Scientist: What is the target, and what do we start from?

Colleague: The target is a methyltransferase from a Bacteroidota bacterium, possibly one domain of it. The starting binder is a 72-residue helical miniprotein. Everything said here about structure and binding is computed, not measured.

Target sequence: MTDFNSLYSKTHRKRFKKTLSVLNQHVTKDLSILDIGPENPLSFLMKEEGFTVTNTPTGIDLDYPEQWGDVLTPNYDVITAFEVLEHMVNPFTLLHNTNASLLVASVPLNVWFSPAYWNNTSDYDKHYHEFEARQFDFLLHKAGWEVVYSEKWKFFHNKIGIRPVLRRFFPSYYFVVAKRKHG

Starting binder sequence: SREEKIRKIMELAEELIKEGKISAKMVEKFPNAGFGLFMEELEELGLDEELSEEDKEEVRERFLEIARRRNQ

Predicted structure:
Amino acid sequence: MTDFNSLYSKTHRKRFKKTLSVLNQHVTKDLSILDIGPENPLSFLMKEEGFTVTNTPTGIDLDYPEQWGDVLTPNYDVITAFEVLEHMVNPFTLLHNTNASLLVASVPLNVWFSPAYWNNTSDYDKHYHEFEARQFDFLLHKAGWEVVYSEKWKFFHNKIGIRPVLRRFFPSYYFVVAKRKHG
Amino acid sequence: SREEKIRKIMELAEELIKEGKISAKMVEKFPNAGFGLFMEELEELGLDEELSEEDKEEVRERFLEIARRRNQ
């Protein structure tokens, strides 16, 4: 029997709408975007919104630079990484080696009452990082990016229970826009 | 009744697909994500309450068919 609670808790209409809103505020439709990760529901919706999107290939593990091939060779204007960097063991090397001038990213924020996400049946479907906003900002800084916009965003379900109530007072997601640092 | 609730659920599915609030093309390519977005809408309206797993599977199948028909 399918586990519908697990299945639909990973898809968030409000988060997709929010992500598209952030993109529309900071990225014009003619800019070329490299979206980190294989094509997925959000990247499909980005294309339907009118953005020019290329995803990284299926079947490669971006934690291993030797598997990148020419993924980073084209001159993209923008790198996007939505809910993906927490799944990488080594996001620093990817972020440091991109040549785009703009980065738009989001990560889930760690909350003290939730365990780290960990699917034992998939090496990818794990959170190798449970970020706090300051940790993520420093990762970007070390990788050569200057955050110029950031927003903590709360995600709510209207469900009865202690965890949904607590989530009303804690941010669930962190969105950033960063510019490439010169030098 | 449960039958009336399922009828309302499927009417909502038709409306969301017809109005493009859930992309029929995205649903066809990513059926699990598409159904997940629909279930989030049901939760927000309280329409997911007291649905059995069998009812959810029926709703899923009919939701995916609505998207397929829209794309034809």

Scientist: What does the site look like?

Colleague: It mixes grease and charge. Target Pro41, Phe44 and Leu45 form one greasy patch, with Glu39 and Glu48 nearby. Target Leu7, Tyr8 and Phe16 add more nonpolar surface, and target Lys10, Arg13 and Lys14 bring positive charge. In the starting model, binder Met26 and Phe30 cover the greasy patch, Lys29 pairs with target Glu39, and Glu41 and Glu44 pair with target Arg13 and Lys14.

Scientist: The first design is S23V/F30M/G36L. Ser23 and Phe30 are in loops, and Gly36 is in helix 3. What happens?

Colleague: It is predicted to impair binding severely, so the parent sequence stays. Before the swaps, Ser23 hydrogen-bonds to target Glu48, Phe30 lies against target Glu39, Asn40, Pro41 and Phe44, and Gly36 only grazes target Tyr8. Afterwards the model finds no reliable placement, so there are no new contacts to read. Valine cannot replace serine's side-chain hydrogen bond, which may contribute, but the three swaps can't be separated.

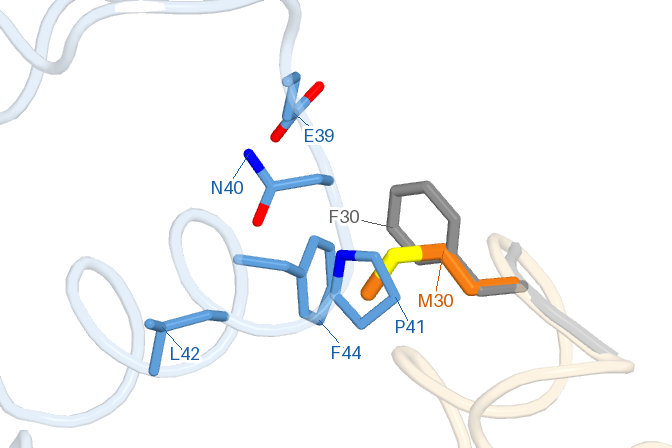
Close-up of F30M, with the variant laid onto the earlier design's pose: old side chain gray, new one orange, and target residues Glu39, Asn40, Pro41, Leu42 and Phe44 blue. These views use one predicted model apiece and draw its polar contacts as dashes; a bond that most other predictions lack is treated as absent in the text.

Scientist: Next is K8R/R60Y, in helices 1 and 4. Neither residue has a steady target contact.

Colleague: Binding is predicted to get worse, and the parent sequence is kept. Arg8 still touches nothing steadily, while Tyr60 now rests on target Phe4. A new aromatic contact would normally look helpful, so the contacts don't explain this result.

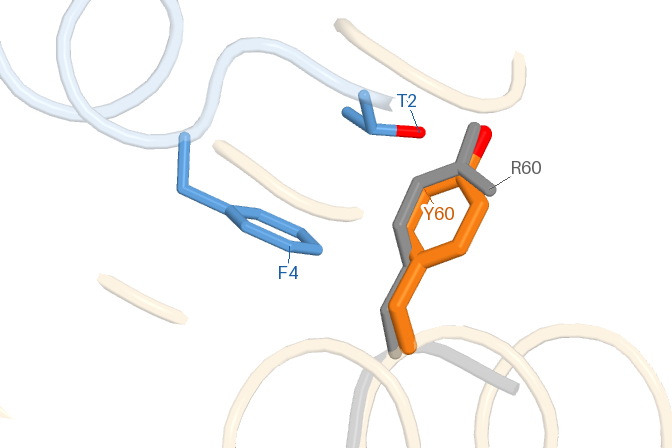
Close-up of R60Y with target residues Thr2 and Phe4.

Scientist: Then D48E/E53V, with Asp48 in a loop and Glu53 in helix 4. Both begin without steady contacts.

Colleague: This pair is predicted to improve binding, and both swaps carry forward. Glu48 makes slight contact with target Phe4, and Val53 with target Thr2 and Leu7, while Met26 loses target Pro41. Swapping a charged side chain for a nonpolar one beside Leu7 plausibly helps, though the gains are faint and the swaps are not tested separately.

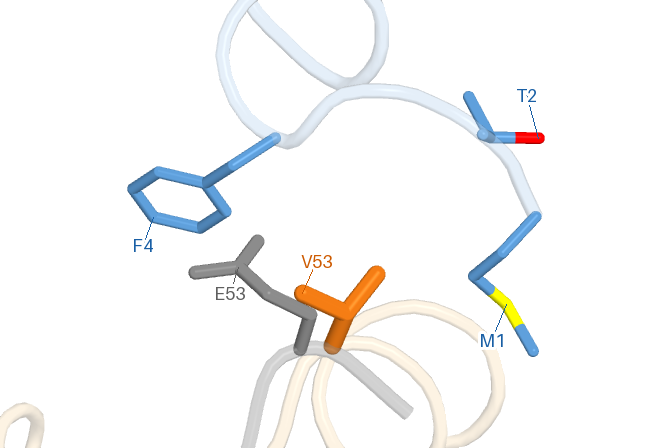
Close-up of E53V with target residues Met1, Thr2 and Phe4.

Scientist: On that new parent sequence, E40D/E44T/R60Q. What do these three residues do beforehand?

Colleague: The triple is predicted to impair binding by a wide margin, so it is dropped. In the parent, the Glu40 side chain hydrogen-bonds to target Thr11 and to the backbone of target Thr11, His12 and Arg13. Glu44 forms salt bridges with target Arg13 and Lys14, and Arg60 now hydrogen-bonds to the backbone of target Leu7. The variant has no dependable pose. Threonine has no charge to offer Arg13 and Lys14, a likely part of the loss.

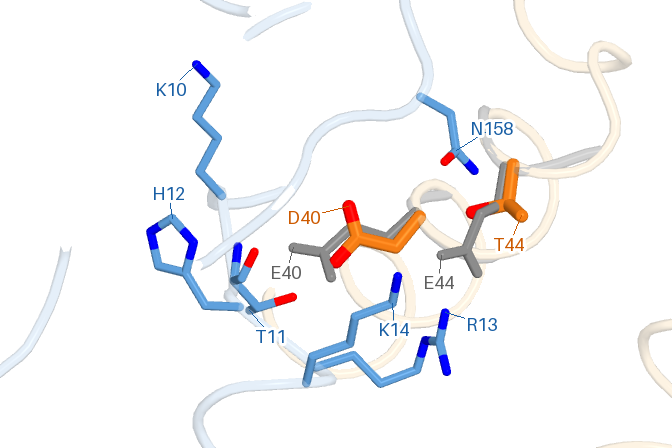
Close-up of E40D and E44T, with the variant laid onto the earlier design's pose and target residues Lys10, Thr11, His12, Arg13, Lys14 and Asn158.

Scientist: M39D/E54V changes helix 3 and helix 4. Does it fare differently?

Colleague: No, a large predicted loss of binding again, and the parent sequence stands. Met39 sits against target Phe4 and Tyr8, whereas Glu54 has no steady contact. The model can't place the variant reliably. An acidic side chain suits two aromatic neighbors poorly, so M39D is the likelier culprit, though that is an inference.

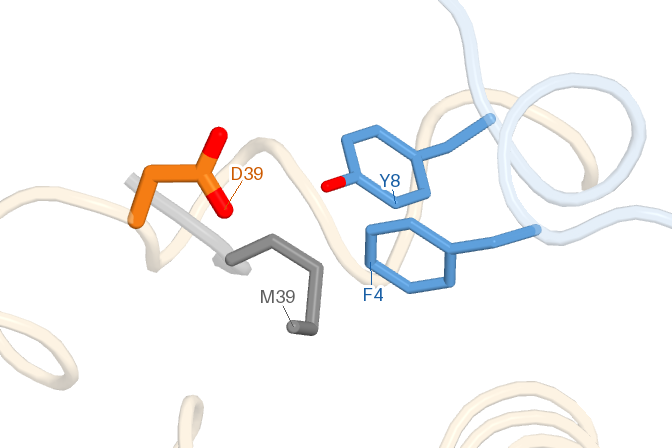
Close-up of M39D, with the variant laid onto the earlier design's pose and target residues Phe4 and Tyr8.

Scientist: Now K5R/M26L. Lys5 is in helix 1, away from the target, and Met26 is in helix 2 against target Phe44 and Leu45.

Colleague: Better binding is predicted, and both swaps are kept. Leu26 still covers Phe44 and Leu45 and also reaches target Pro41, while Leu37 lets go of target Phe16. Leucine is nonpolar and suits this greasy patch. Arg5 touches nothing steadily, but its share remains untested.

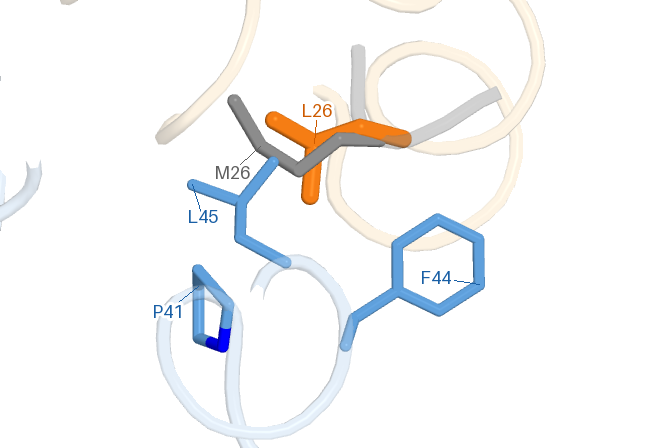
Close-up of M26L with target residues Pro41, Phe44 and Leu45.

Scientist: A13G/K29R/L37M follows. Ala13 in helix 1 has no steady contact, Lys29 in helix 2 pairs with target Glu39, and Leu37 in helix 3 touches target Arg13.

Colleague: The triple is predicted to improve binding and becomes the new parent sequence. Arg29 keeps both the salt bridge to Glu39 and the contact with target Phe44. Met37 touches target Thr11, Arg13 and Phe16, perhaps because its side chain is long and flexible. The whole pose also shifts: Asn32 gains target Tyr8 and a backbone-to-backbone hydrogen bond with target Ser9, Phe35 gains Tyr8, and Glu44 loses Arg13. No single swap can claim the gain.

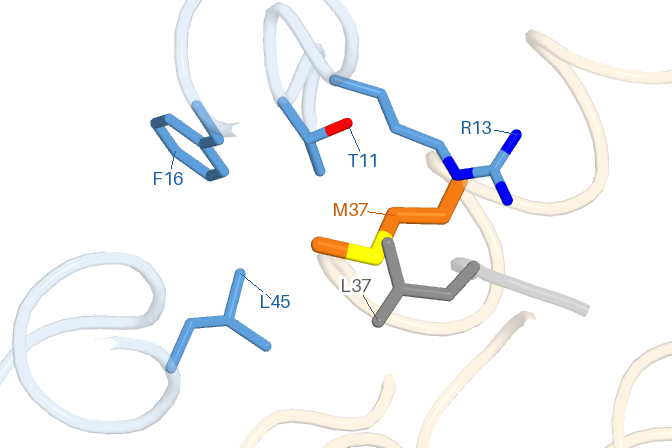
Close-up of L37M with target residues Thr11, Arg13, Phe16 and Leu45.

Scientist: What about F35V/E41Q/R60M? Phe35 touches target Leu7 and Tyr8, Glu41 pairs with target Arg13, and Arg60 holds target Leu7.

Colleague: Binding is predicted to suffer badly, and the parent sequence remains. Val35 has no steady contact, Gln41 keeps only a hydrogen bond to Arg13, and Met60 moves to target Phe4. Asn32 also loses Tyr8 and Ser9. Valine is smaller than phenylalanine and has no ring, which may explain the lost contact at 35, but all three swaps remain suspects.

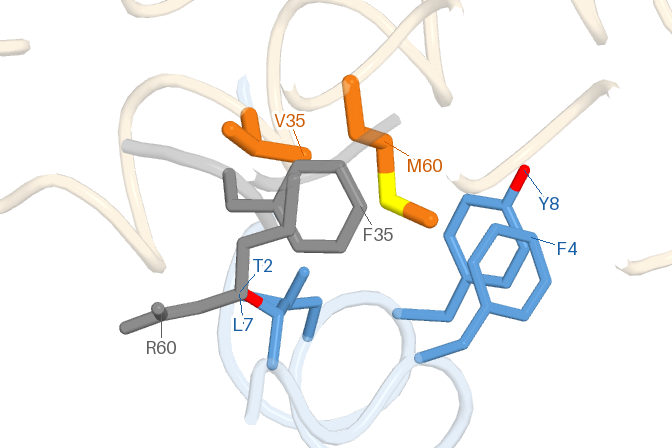
Close-up of R60M and F35V with target residues Thr2, Phe4, Leu7 and Tyr8.

Scientist: L26K/R29H puts two changes in helix 2, facing the greasy patch and target Glu39.

Colleague: A severe drop in binding is predicted, so neither swap is kept. The parent's Leu26 covers target Pro41, Phe44 and Leu45, and Arg29 pairs with Glu39. With both replaced, the model gives no trustworthy pose. Lysine brings a charge to a nonpolar patch, a reasonable suspect.

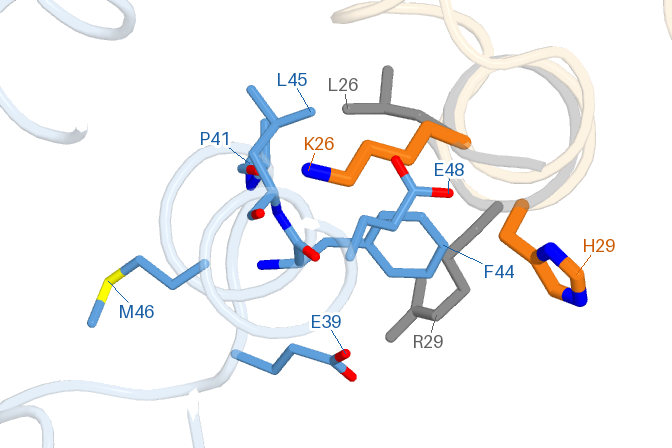
Close-up of L26K and R29H, with the variant laid onto the earlier design's pose and target residues Glu39, Pro41, Phe44, Leu45, Met46 and Glu48.

Scientist: L26F/E40Q keeps position 26 nonpolar and removes the charge at 40.

Colleague: It is predicted to impair binding, and the parent sequence stays. Phe26 touches the same three target residues as Leu26. Gln40 still touches target Thr11 but keeps only the hydrogen bond to the backbone of Arg13, losing those to Thr11 and His12. Losing the negative charge near Arg13 may matter, though L26F can't be cleared.

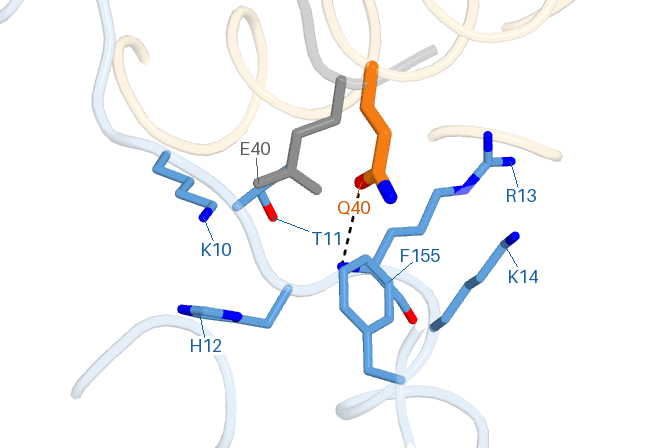
Close-up of E40Q with target residues Lys10, Thr11, His12, Arg13, Lys14 and Phe155.

Scientist: E40D/E48D retains both charges but shortens both side chains. Is charge enough?

Colleague: Apparently not: binding is predicted to fall sharply, and the parent sequence holds. Asp40 forms a salt bridge with target Arg13 but loses the hydrogen bonds around target Thr11 and His12. Asp48 loses a faint touch on target Tyr8. The pose shifts too, costing Asn32 its contacts with Tyr8 and Ser9. Aspartate's shorter reach probably contributes.

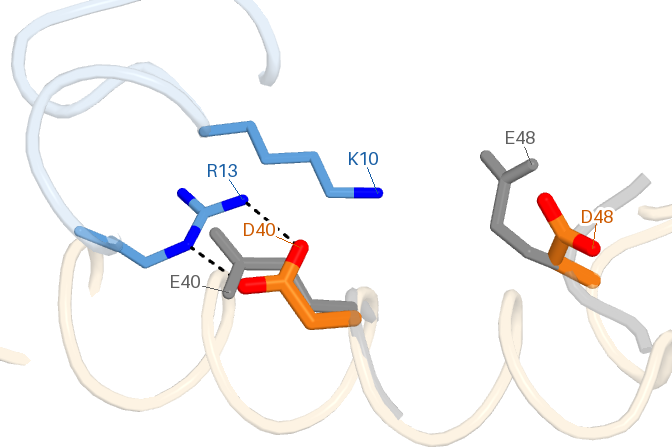
Close-up of E40D and E48D, with the old binder laid onto the new pose and target residues Lys10 and Arg13.

Scientist: E43K/R60G: Glu43, in helix 3, has no steady contact in this parent, while Arg60 holds target Leu7.

Colleague: Weaker binding is predicted, and the swaps are discarded. Lys43 sits near target Arg167, where like charges should repel. Gly60 has no side chain to hold Leu7 and only brushes target Phe4. Asn32 again loses Tyr8 and Ser9, so the cause is shared or unclear.

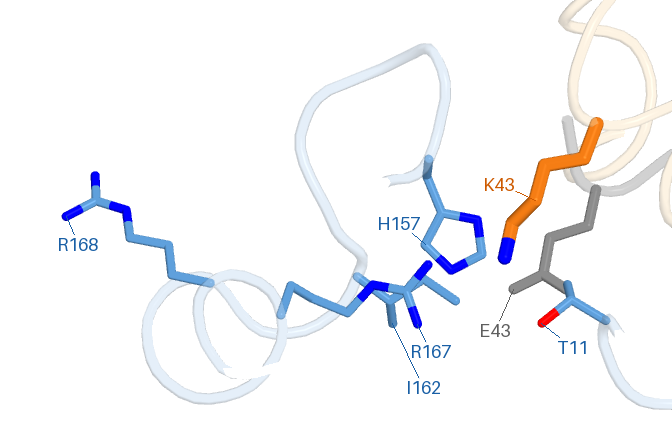
Close-up of E43K with target residues Thr11, His157, Ile162, Arg167 and Arg168.

Scientist: K25R/E57I/R60N touches helix 2 once and helix 4 twice. Which contacts survive?

Colleague: Most do, yet binding is still predicted to worsen, and the parent sequence is unchanged. Arg25 stays on target Phe44 and Ile57 on target Leu7. Asn60 loses its steady contact, perhaps because it is shorter than arginine. That is the clearest loss, but not proof of cause.

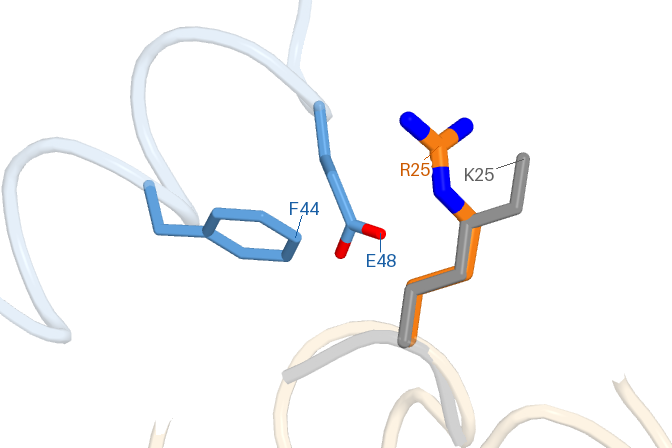
Close-up of K25R with target residues Phe44 and Glu48.

Scientist: F30V/F35L trims two aromatics, one on target Glu39, Asn40, Pro41 and Phe44, the other on target Leu7 and Tyr8.

Colleague: The pair is predicted to impair binding heavily and is rejected. No reliable pose emerges. Both replacements are nonpolar but lack an aromatic ring, so greasiness alone may not suffice. Which position matters more is unknown.

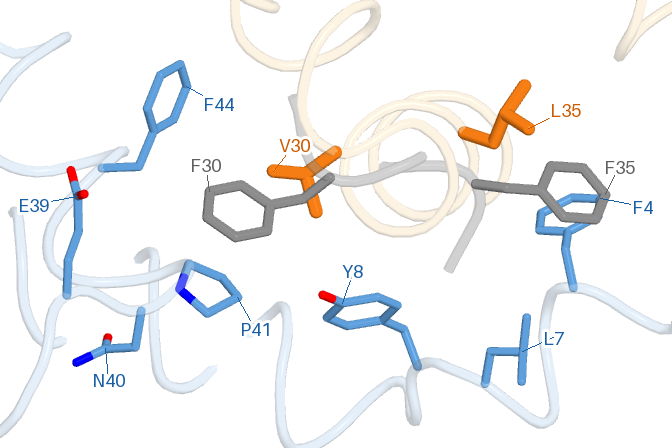
Close-up of F30V and F35L with target residues Phe4, Leu7, Tyr8, Glu39, Asn40, Pro41 and Phe44.

Scientist: And R29K/E50L/R60Y? Glu50 is a loop residue with no steady contact.

Colleague: Predicted binding declines, so the parent sequence stays. Lys29 keeps the Glu39 salt bridge and the Phe44 contact, and Leu50 touches nothing steadily. Tyr60 gives up the hydrogen bond to the Leu7 backbone for contact with target Phe4. Tyrosine can't supply arginine's charge, but the three effects are not separated.

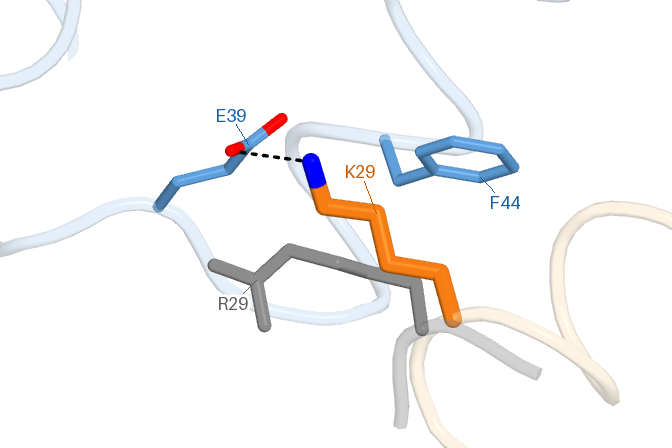
Close-up of R29K with target residues Glu39 and Phe44.

Scientist: So which design ends up best?

Colleague: The one carrying D48E/E53V, K5R/M26L and A13G/K29R/L37M. It is predicted to bind far better than the start.

Final binder sequence: SREERIRKIMELGEELIKEGKISAKLVERFPNAGFGMFMEELEELGLEEELSVEDKEEVRERFLEIARRRNQ

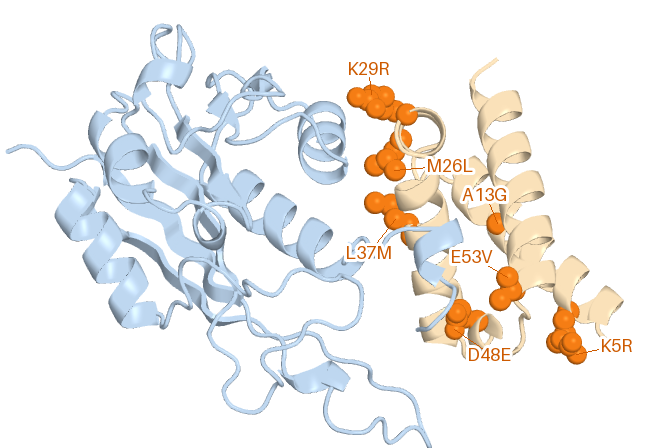
The whole final complex, with the target pale blue, the binder pale orange, and side chains that differ from the start shown as orange spheres.

Scientist: What does this target want from a binder?

Colleague: The predictions favor a nonpolar residue at 26 over target Pro41, Phe44 and Leu45: leucine sits in the best design, and lysine there belongs to a heavily losing pair. They favor phenylalanine at 30 and 35, since every design trimming either one loses heavily, always alongside other swaps. Met37 and Met39 serve the nonpolar contacts in helix 3, and an acid at 39 looks unwise.

Scientist: And the charges?

Colleague: Keep a positive residue at 29 for target Glu39; arginine and lysine both make that salt bridge. Keep acids at 41 and 44 for target Arg13 and Lys14. At 40, glutamate specifically is favored: both designs with aspartate and the one with glutamine lose. Arg60 is worth keeping for target Leu7, as every replacement sits in a losing design, though never alone. Ser23, which bonds to target Glu48, deserves the same caution. Avoid adding positive charge at 43, near target Arg167. Whether any of these designs really binds is still unknown.